Scientist: The target is the addiction module toxin RelE from the DPANN group: MAYALELTQTARAKIAALQKKNNVAFVAVGKKVNQVLENPYRFKPLKAPLQGLWRVHIDSSFILLYSIDESRKTVVVQNYAHHDEAYR

The starting minibinder is: SPTVRFTRAGFIRWLARLSGLSPEVFLPPADPDPDAQPGPAADRIDPAAGERFLEELRRENERAARAQQ

Backbone model:
Amino acid sequence: MAYALELTQTARAKIAALQKKNNVAFVAVGKKVNQVLENPYRFKPLKAPLQGLWRVHIDSSFILLYSIDESRKTVVVQNYAHHDEAYR
Amino acid sequence: SPTVRFTRAGFIRWLARLSGLSPEVFLPPADPDPDAQPGPAADRIDPAAGERFLEELRRENERAARAQQ
């Protein structure tokens, strides 16, 4: 079965805002989320203490964080953030 | 806490409506994506790096919360 997608309200708002702020990144997010839905295990899993989260880079500066709920066959996009802000 | 749920096709339509772009713009390229990694799992991430990431995310969320007051 194909994976469904859920966006948290934070992720949805940030992705929607990208359309006006940075169209190139907006398109890249769309393509990457589709790649995640094709195979959510193809990107990088995080380890302790972040077990259960996965990350993919959108460009050199931003990351998309998601989790995989196999019981519902669903990818949950948790956040979209600039990695410098996330690592300060 | 509530999420918005999409099928894959529904997500593509949502992006197209937001942007006015054709839906096929959001399909993955036929060529390999250089960011894609093979296999189901990677080796463990350094635990200290993981803890720093969580702490920095928490600080970012706190600053965002204060800015909204």

Colleague: All structures and binding outcomes here are computed predictions, not measurements.

Scientist: Judge the binder mutant with I45M and E56R: does predicted binding drop?

Colleague: No, it holds steady. Loop residue Ile45 only grazes target Ala48, whereas methionine rests against Pro49, Leu50 and Tyr87. In helix 3, Arg56 adds a hydrogen bond to the backbone of target Glu85. These contacts bring no clear gain, so the starting design remains the parent, our best so far.

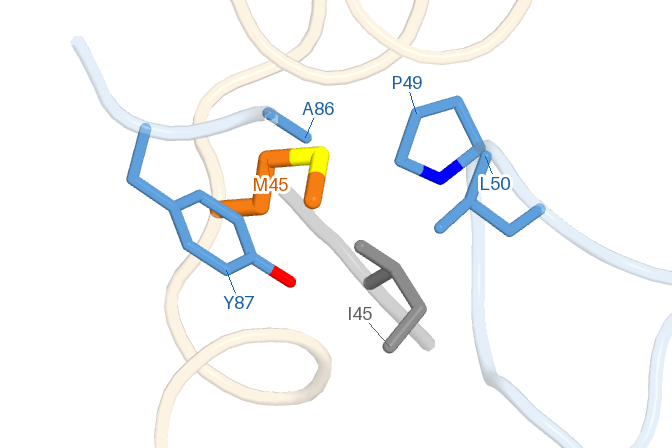
I45M near target Pro49, Leu50 and Tyr87, with the old side chain gray, the new one orange and target residues blue. These views use one predicted model apiece and draw its polar contacts as dashes; only those that persist from model to model count as bonds in the text.

Scientist: Tighter or looser after S19A, F26L, F53Q and L57M?

Colleague: Far looser, the predictions say. In helix 3, Phe53 lies against target Leu50, Leu65, Ala86 and Tyr87, a largely hydrophobic patch that polar glutamine abandons. In helix 2, Leu26 keeps target Val27 but loses target Phe26 and Asn34. Removing the rings probably hurts, though neither swap is isolated.

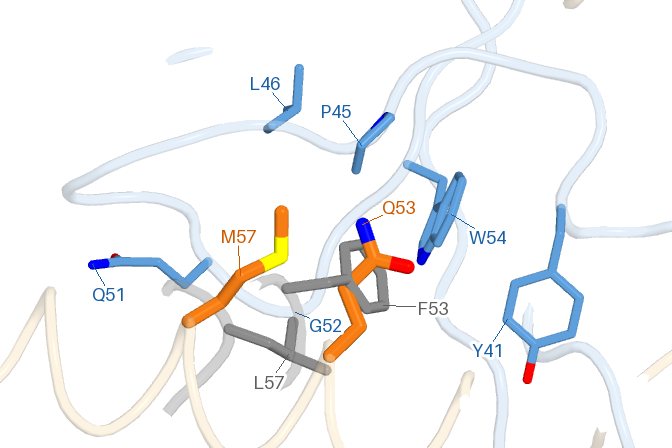
F53Q and L57M, with target Leu46, Gln51 and Gly52.

Scientist: Does the F6M, I12K, L18Y, I45M mutant bind less well than the parent?

Colleague: Yes, predicted binding is much weaker. In the parent, strand residue Phe6 contacts target Leu5 and Leu7, and Leu18 in helix 1 meets target Ala16 and Phe26. That packing may be disturbed, but the mutant cannot be placed reliably, so its contacts are unknown.

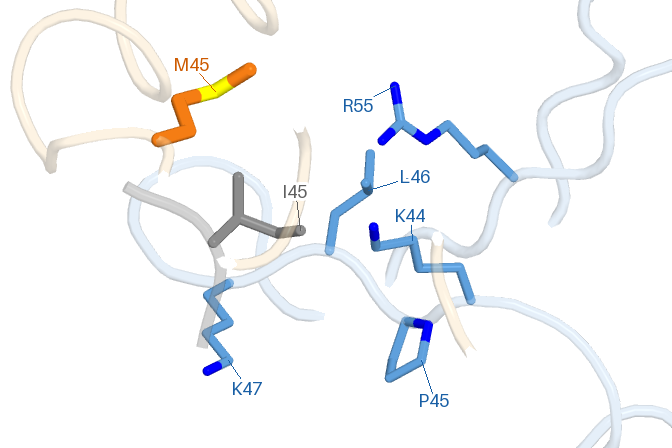
I45M overlaid on the parent's pose, with target Lys44, Leu46 and Arg55.

Scientist: Would you anticipate weaker binding with F11Y and A36S?

Colleague: No, comparable binding is expected, and the parent stays. In helix 1, Tyr11 retains phenylalanine's contacts with target Leu5 and Val33 and adds Gly30, suggesting room for a hydroxyl. Loop position 36 makes only glancing contact either way.

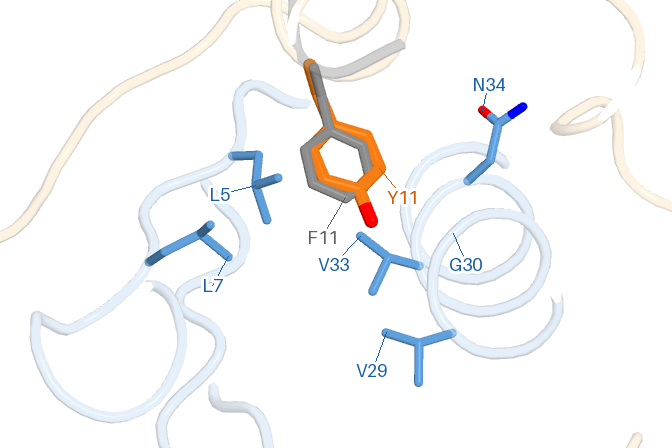
F11Y among target Leu5, Gly30 and Val33.

Scientist: Judge V4L with D35G: does binding drop?

Colleague: Yes, it is predicted to drop. Like valine, Leu4 pairs its strand backbone with target Leu7 and touches Arg12, while Asp35 had little contact to lose. Glycine might loosen the loop, and binder Trp14 slips off target Ala16, but the cause is unclear.

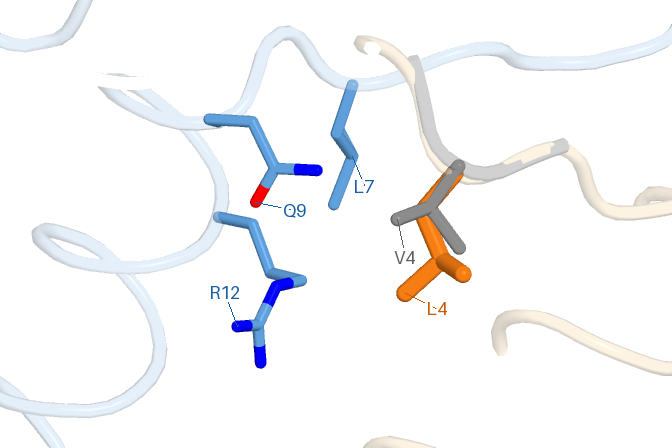
V4L beside target Leu7, Gln9 and Arg12.

Scientist: Tighter or looser after L27F and E60M?

Colleague: Neither, really, as modelled. Position 27 in helix 2 goes from brushing target Lys31 to brushing Asn34. In helix 3, Met60 replaces an unengaged glutamate and scarcely reaches target Gln51. Neither hydrophobic side chain finds much to cover, and the parent stays.

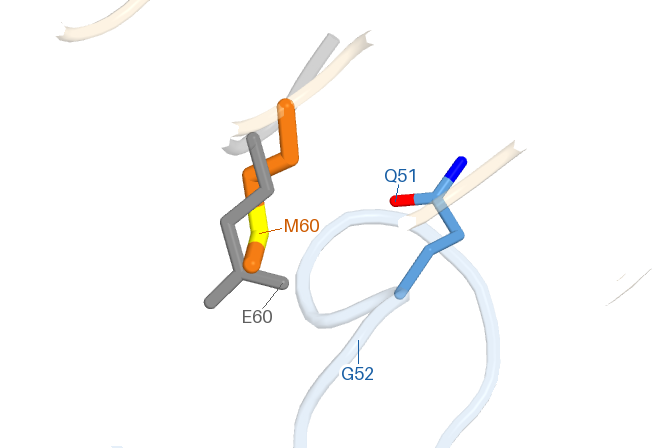
E60M near target Gln51 and Gly52.

Scientist: Does the P28E, P40L mutant bind less well than the parent?

Colleague: No, it is predicted to bind better. Pro28 rested against target Asn34 and Gln35; glutamate instead forms a salt bridge with positively charged Lys31. Leu40 reaches target Arg42, where proline had no steady partner. The pose shifts, and either loop swap could be responsible. This becomes the parent.

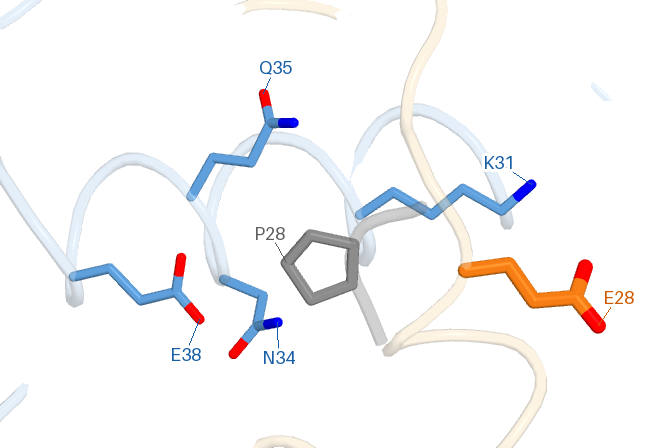
P28E with target Lys31, Asn34 and Gln35.

Scientist: Would you anticipate weaker binding from R5Q and P34I?

Colleague: Yes, weaker binding is expected. Strand residue Arg5 forms a salt bridge with target Glu6 and a hydrogen bond to Thr74. Neutral glutamine hydrogen-bonds to Glu6 but cannot pair charges. In the loop, Ile34 keeps target His57 and adds Asp59, yet binder Asp33 loses target Lys32 and His57. The lost salt bridges plausibly matter.

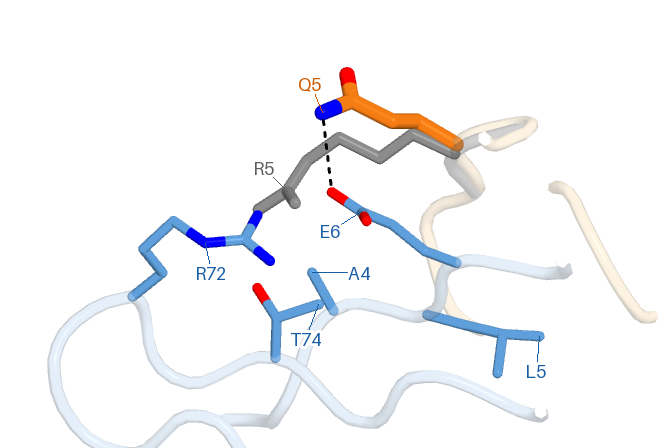
R5Q beside target Glu6, Arg72 and Thr74.

Scientist: Judge P47E with E56R: does binding drop?

Colleague: Yes, modelled binding drops. Neither helix 3 position had a steady partner. Now Glu47 skims target Pro49, and Arg56 hydrogen-bonds to the backbones of target Glu85 and Arg88. However, the pose shifts and binder Asp33 leaves target His57, which may outweigh those gains.

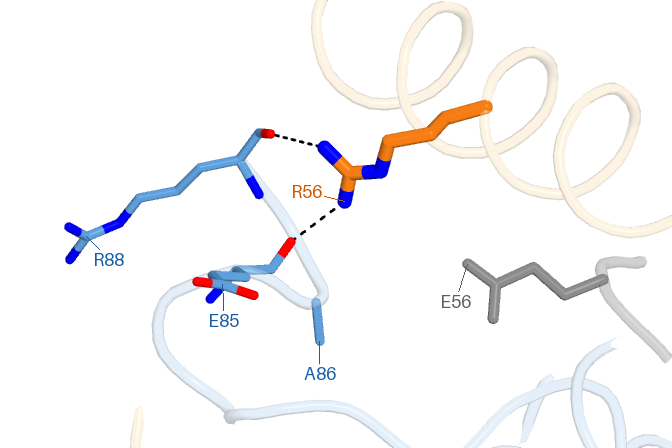
E56R near target Glu85, Ala86 and Arg88.

Scientist: Tighter or looser after F11M, W14Q, P34Q and D46E?

Colleague: Much looser, by prediction. Trp14 in helix 1 spreads across target Leu7, Arg12, Ile15 and Ala16, and glutamine holds none of them. Met11 retains target Leu5 and Val33, Gln34 moves from target His57 to Asp59, and position 46 stays unengaged. Losing the broad indole ring is the likeliest cause, though unproven.

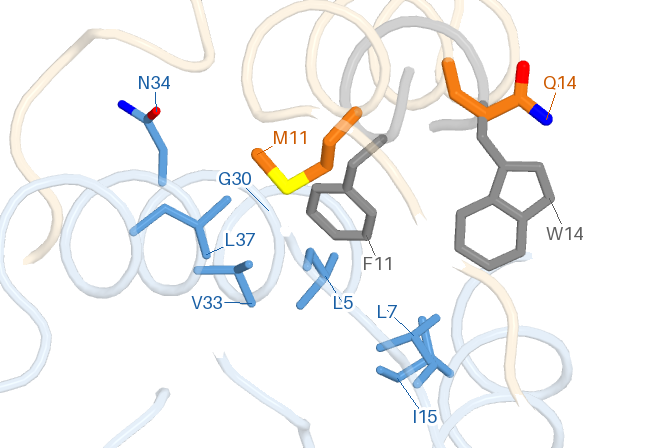
F11M and W14Q with target Leu5, Leu7, Ile15 and Val33.

Scientist: Does the F6M, A36P mutant bind less well than the parent?

Colleague: Yes, less well in the predictions. Met6 preserves backbone pairing and packing with target Leu5 but misses Leu7, which the ring covered. Pro36 gives up alanine's contact with target Phe43, and neighboring binder Gln37 loses its backbone bond to target Arg42. Either swap could contribute.

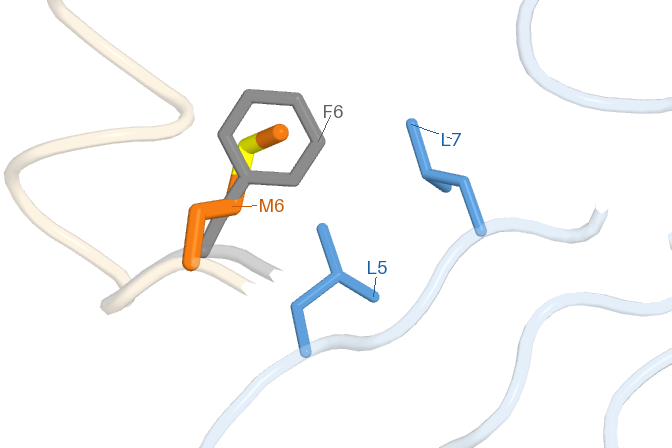
F6M beside target Leu5 and Leu7.

Scientist: Would you anticipate weaker binding with F6Q and I12F?

Colleague: Yes, far weaker binding is expected. Gln6 keeps the backbone pairing and hydrogen-bonds to target Arg12, but no longer packs against Leu5 or Leu7. In helix 1, Phe12 covers target Gly30, Val33 and Asn34, where isoleucine hardly touched. Those additions apparently cannot offset a polar group beside the leucines, though Phe12 may carry its own cost.

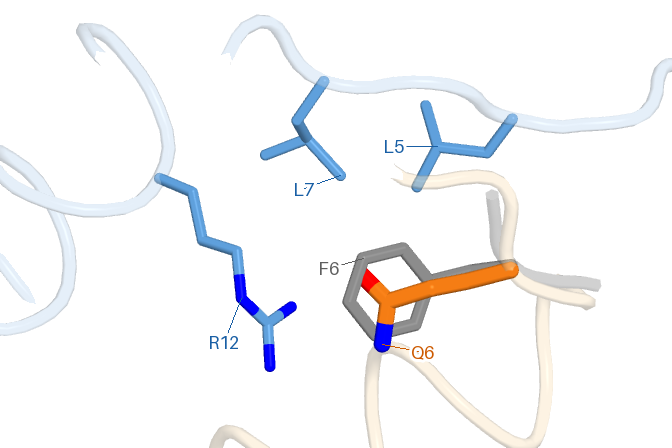
F6Q with target Leu5, Leu7 and Arg12.

Scientist: Judge L18F with L40R: does binding drop?

Colleague: Yes, computed binding falls. Phe18 keeps target Ala16 and Phe26 and adds Gln19, but binder Trp14 loses target Leu7, Arg12 and Ala16, suggesting that the larger ring crowds it. Arg40 also trades packing against target Arg42 for a hydrogen bond to Tyr41's backbone.

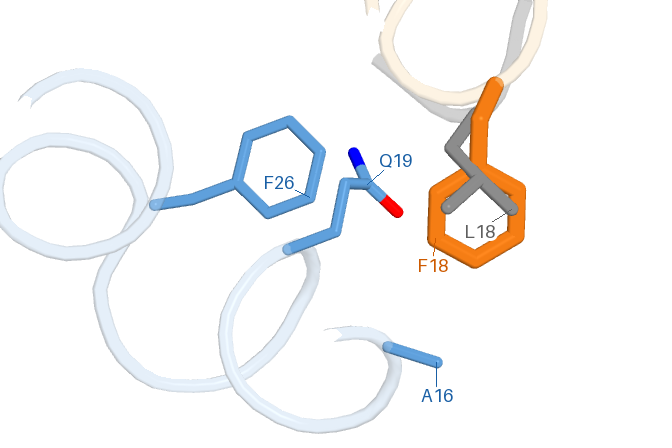
L18F among target Ala16, Gln19 and Phe26.

Scientist: Tighter or looser after D33E, A42L, E56R and Q68A?

Colleague: Tighter, by prediction, so this becomes the parent. Glu33 keeps the salt bridge to target Lys32 and, probably through its extra length, adds Val56 and a hydrogen bond to His57's side chain. The other positions had no steady partners. Now loop residue Leu42 meets target Leu46 and Leu50, Arg56 bonds to the backbones of target Glu85 and Arg88, and Ala68 grazes target Gln9. No swap earns the credit alone.

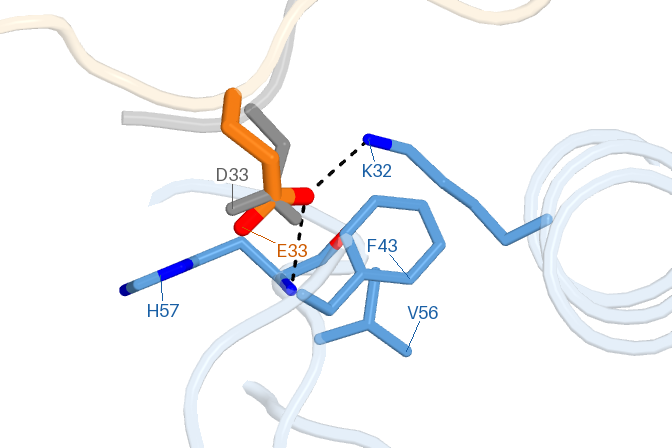
D33E with target Lys32, Phe43, Val56 and His57.

Scientist: Does the E28R, E33D, L40P, L42A mutant bind less well than the parent?

Colleague: Yes, far less well as modelled. Arg28 puts a positive charge near target Lys31 and forfeits that salt bridge, while Asp33 retains only target Lys32. Pro40 loses target Arg55 and His83, and Ala42 seems too short to cover target Leu46 and Leu50. Together, these losses suggest the loop matters considerably.

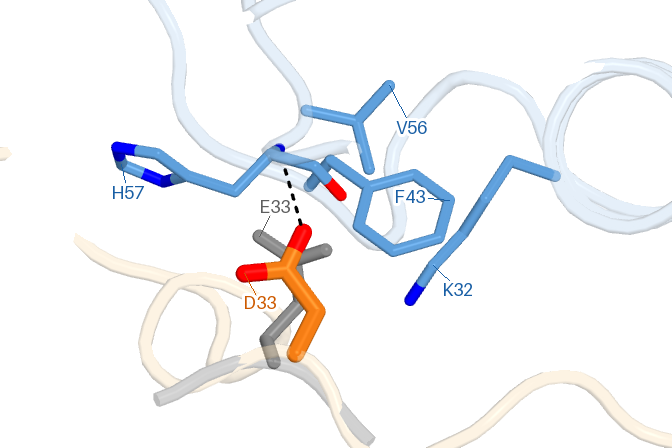
E33D with target Lys32, Phe43, Val56 and His57.

Scientist: Would you anticipate weaker binding from F26S, D31A, R56E and E60S?

Colleague: Yes, much weaker binding is expected. Binder Phe26 packed against target Phe26 and Val27, Asp31's backbone bonded to target Lys32, Arg56 held target Glu85 and Arg88, and Glu60 had come to engage target Thr10, Lys14 and Asn79. None of the replacements makes steady contact, so the cost may be shared.

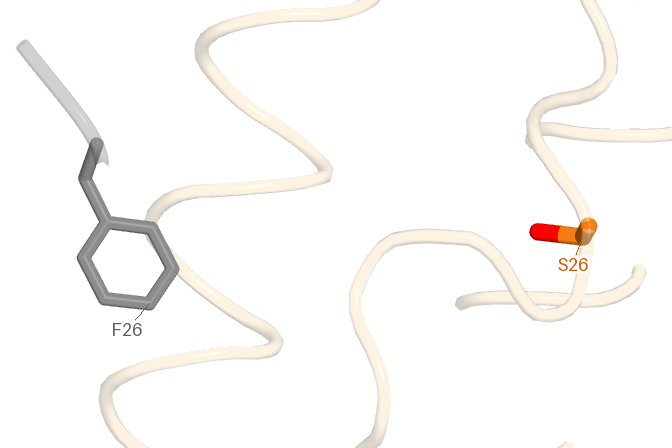
F26S, with no target residue close enough to draw.

Scientist: Which design is best overall?

Colleague: The one carrying P28E, D33E, P40L, A42L, E56R and Q68A, predicted to bind far better than the start through a confidently modelled interface: SPTVRFTRAGFIRWLARLSGLSPEVFLEPADPEPDAQPGLALDRIDPAAGERFLERLRRENERAARAAQ

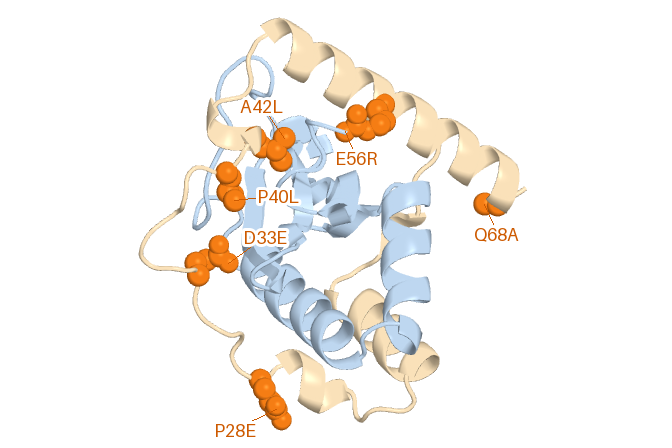
The whole final complex, target pale blue and binder pale orange, with side chains that differ from the start as orange spheres.

Scientist: What does this target want from a binder?

Colleague: The predictions favor a strand whose backbone pairs with target Leu5 and Leu7, with binder Arg5 opposite target Glu6. They favor aromatic binder residues on hydrophobic patches: Phe6 on those leucines, Trp14 near target Ile15, Phe26 against target Phe26 and Val27, and Phe53 over target Leu50 and Leu65.

In the binder's loop, they favor glutamates at 28 and 33 facing target Lys31 and Lys32, and leucines at 40 and 42. Binder Arg56 and Glu60 supply polar contacts, although Arg56 also appears in mutants that do not improve.

They disfavor small or polar replacements for those aromatics, extra bulk at binder position 18 and positive charge at 28. Because the swaps came in groups, each preference remains an inference.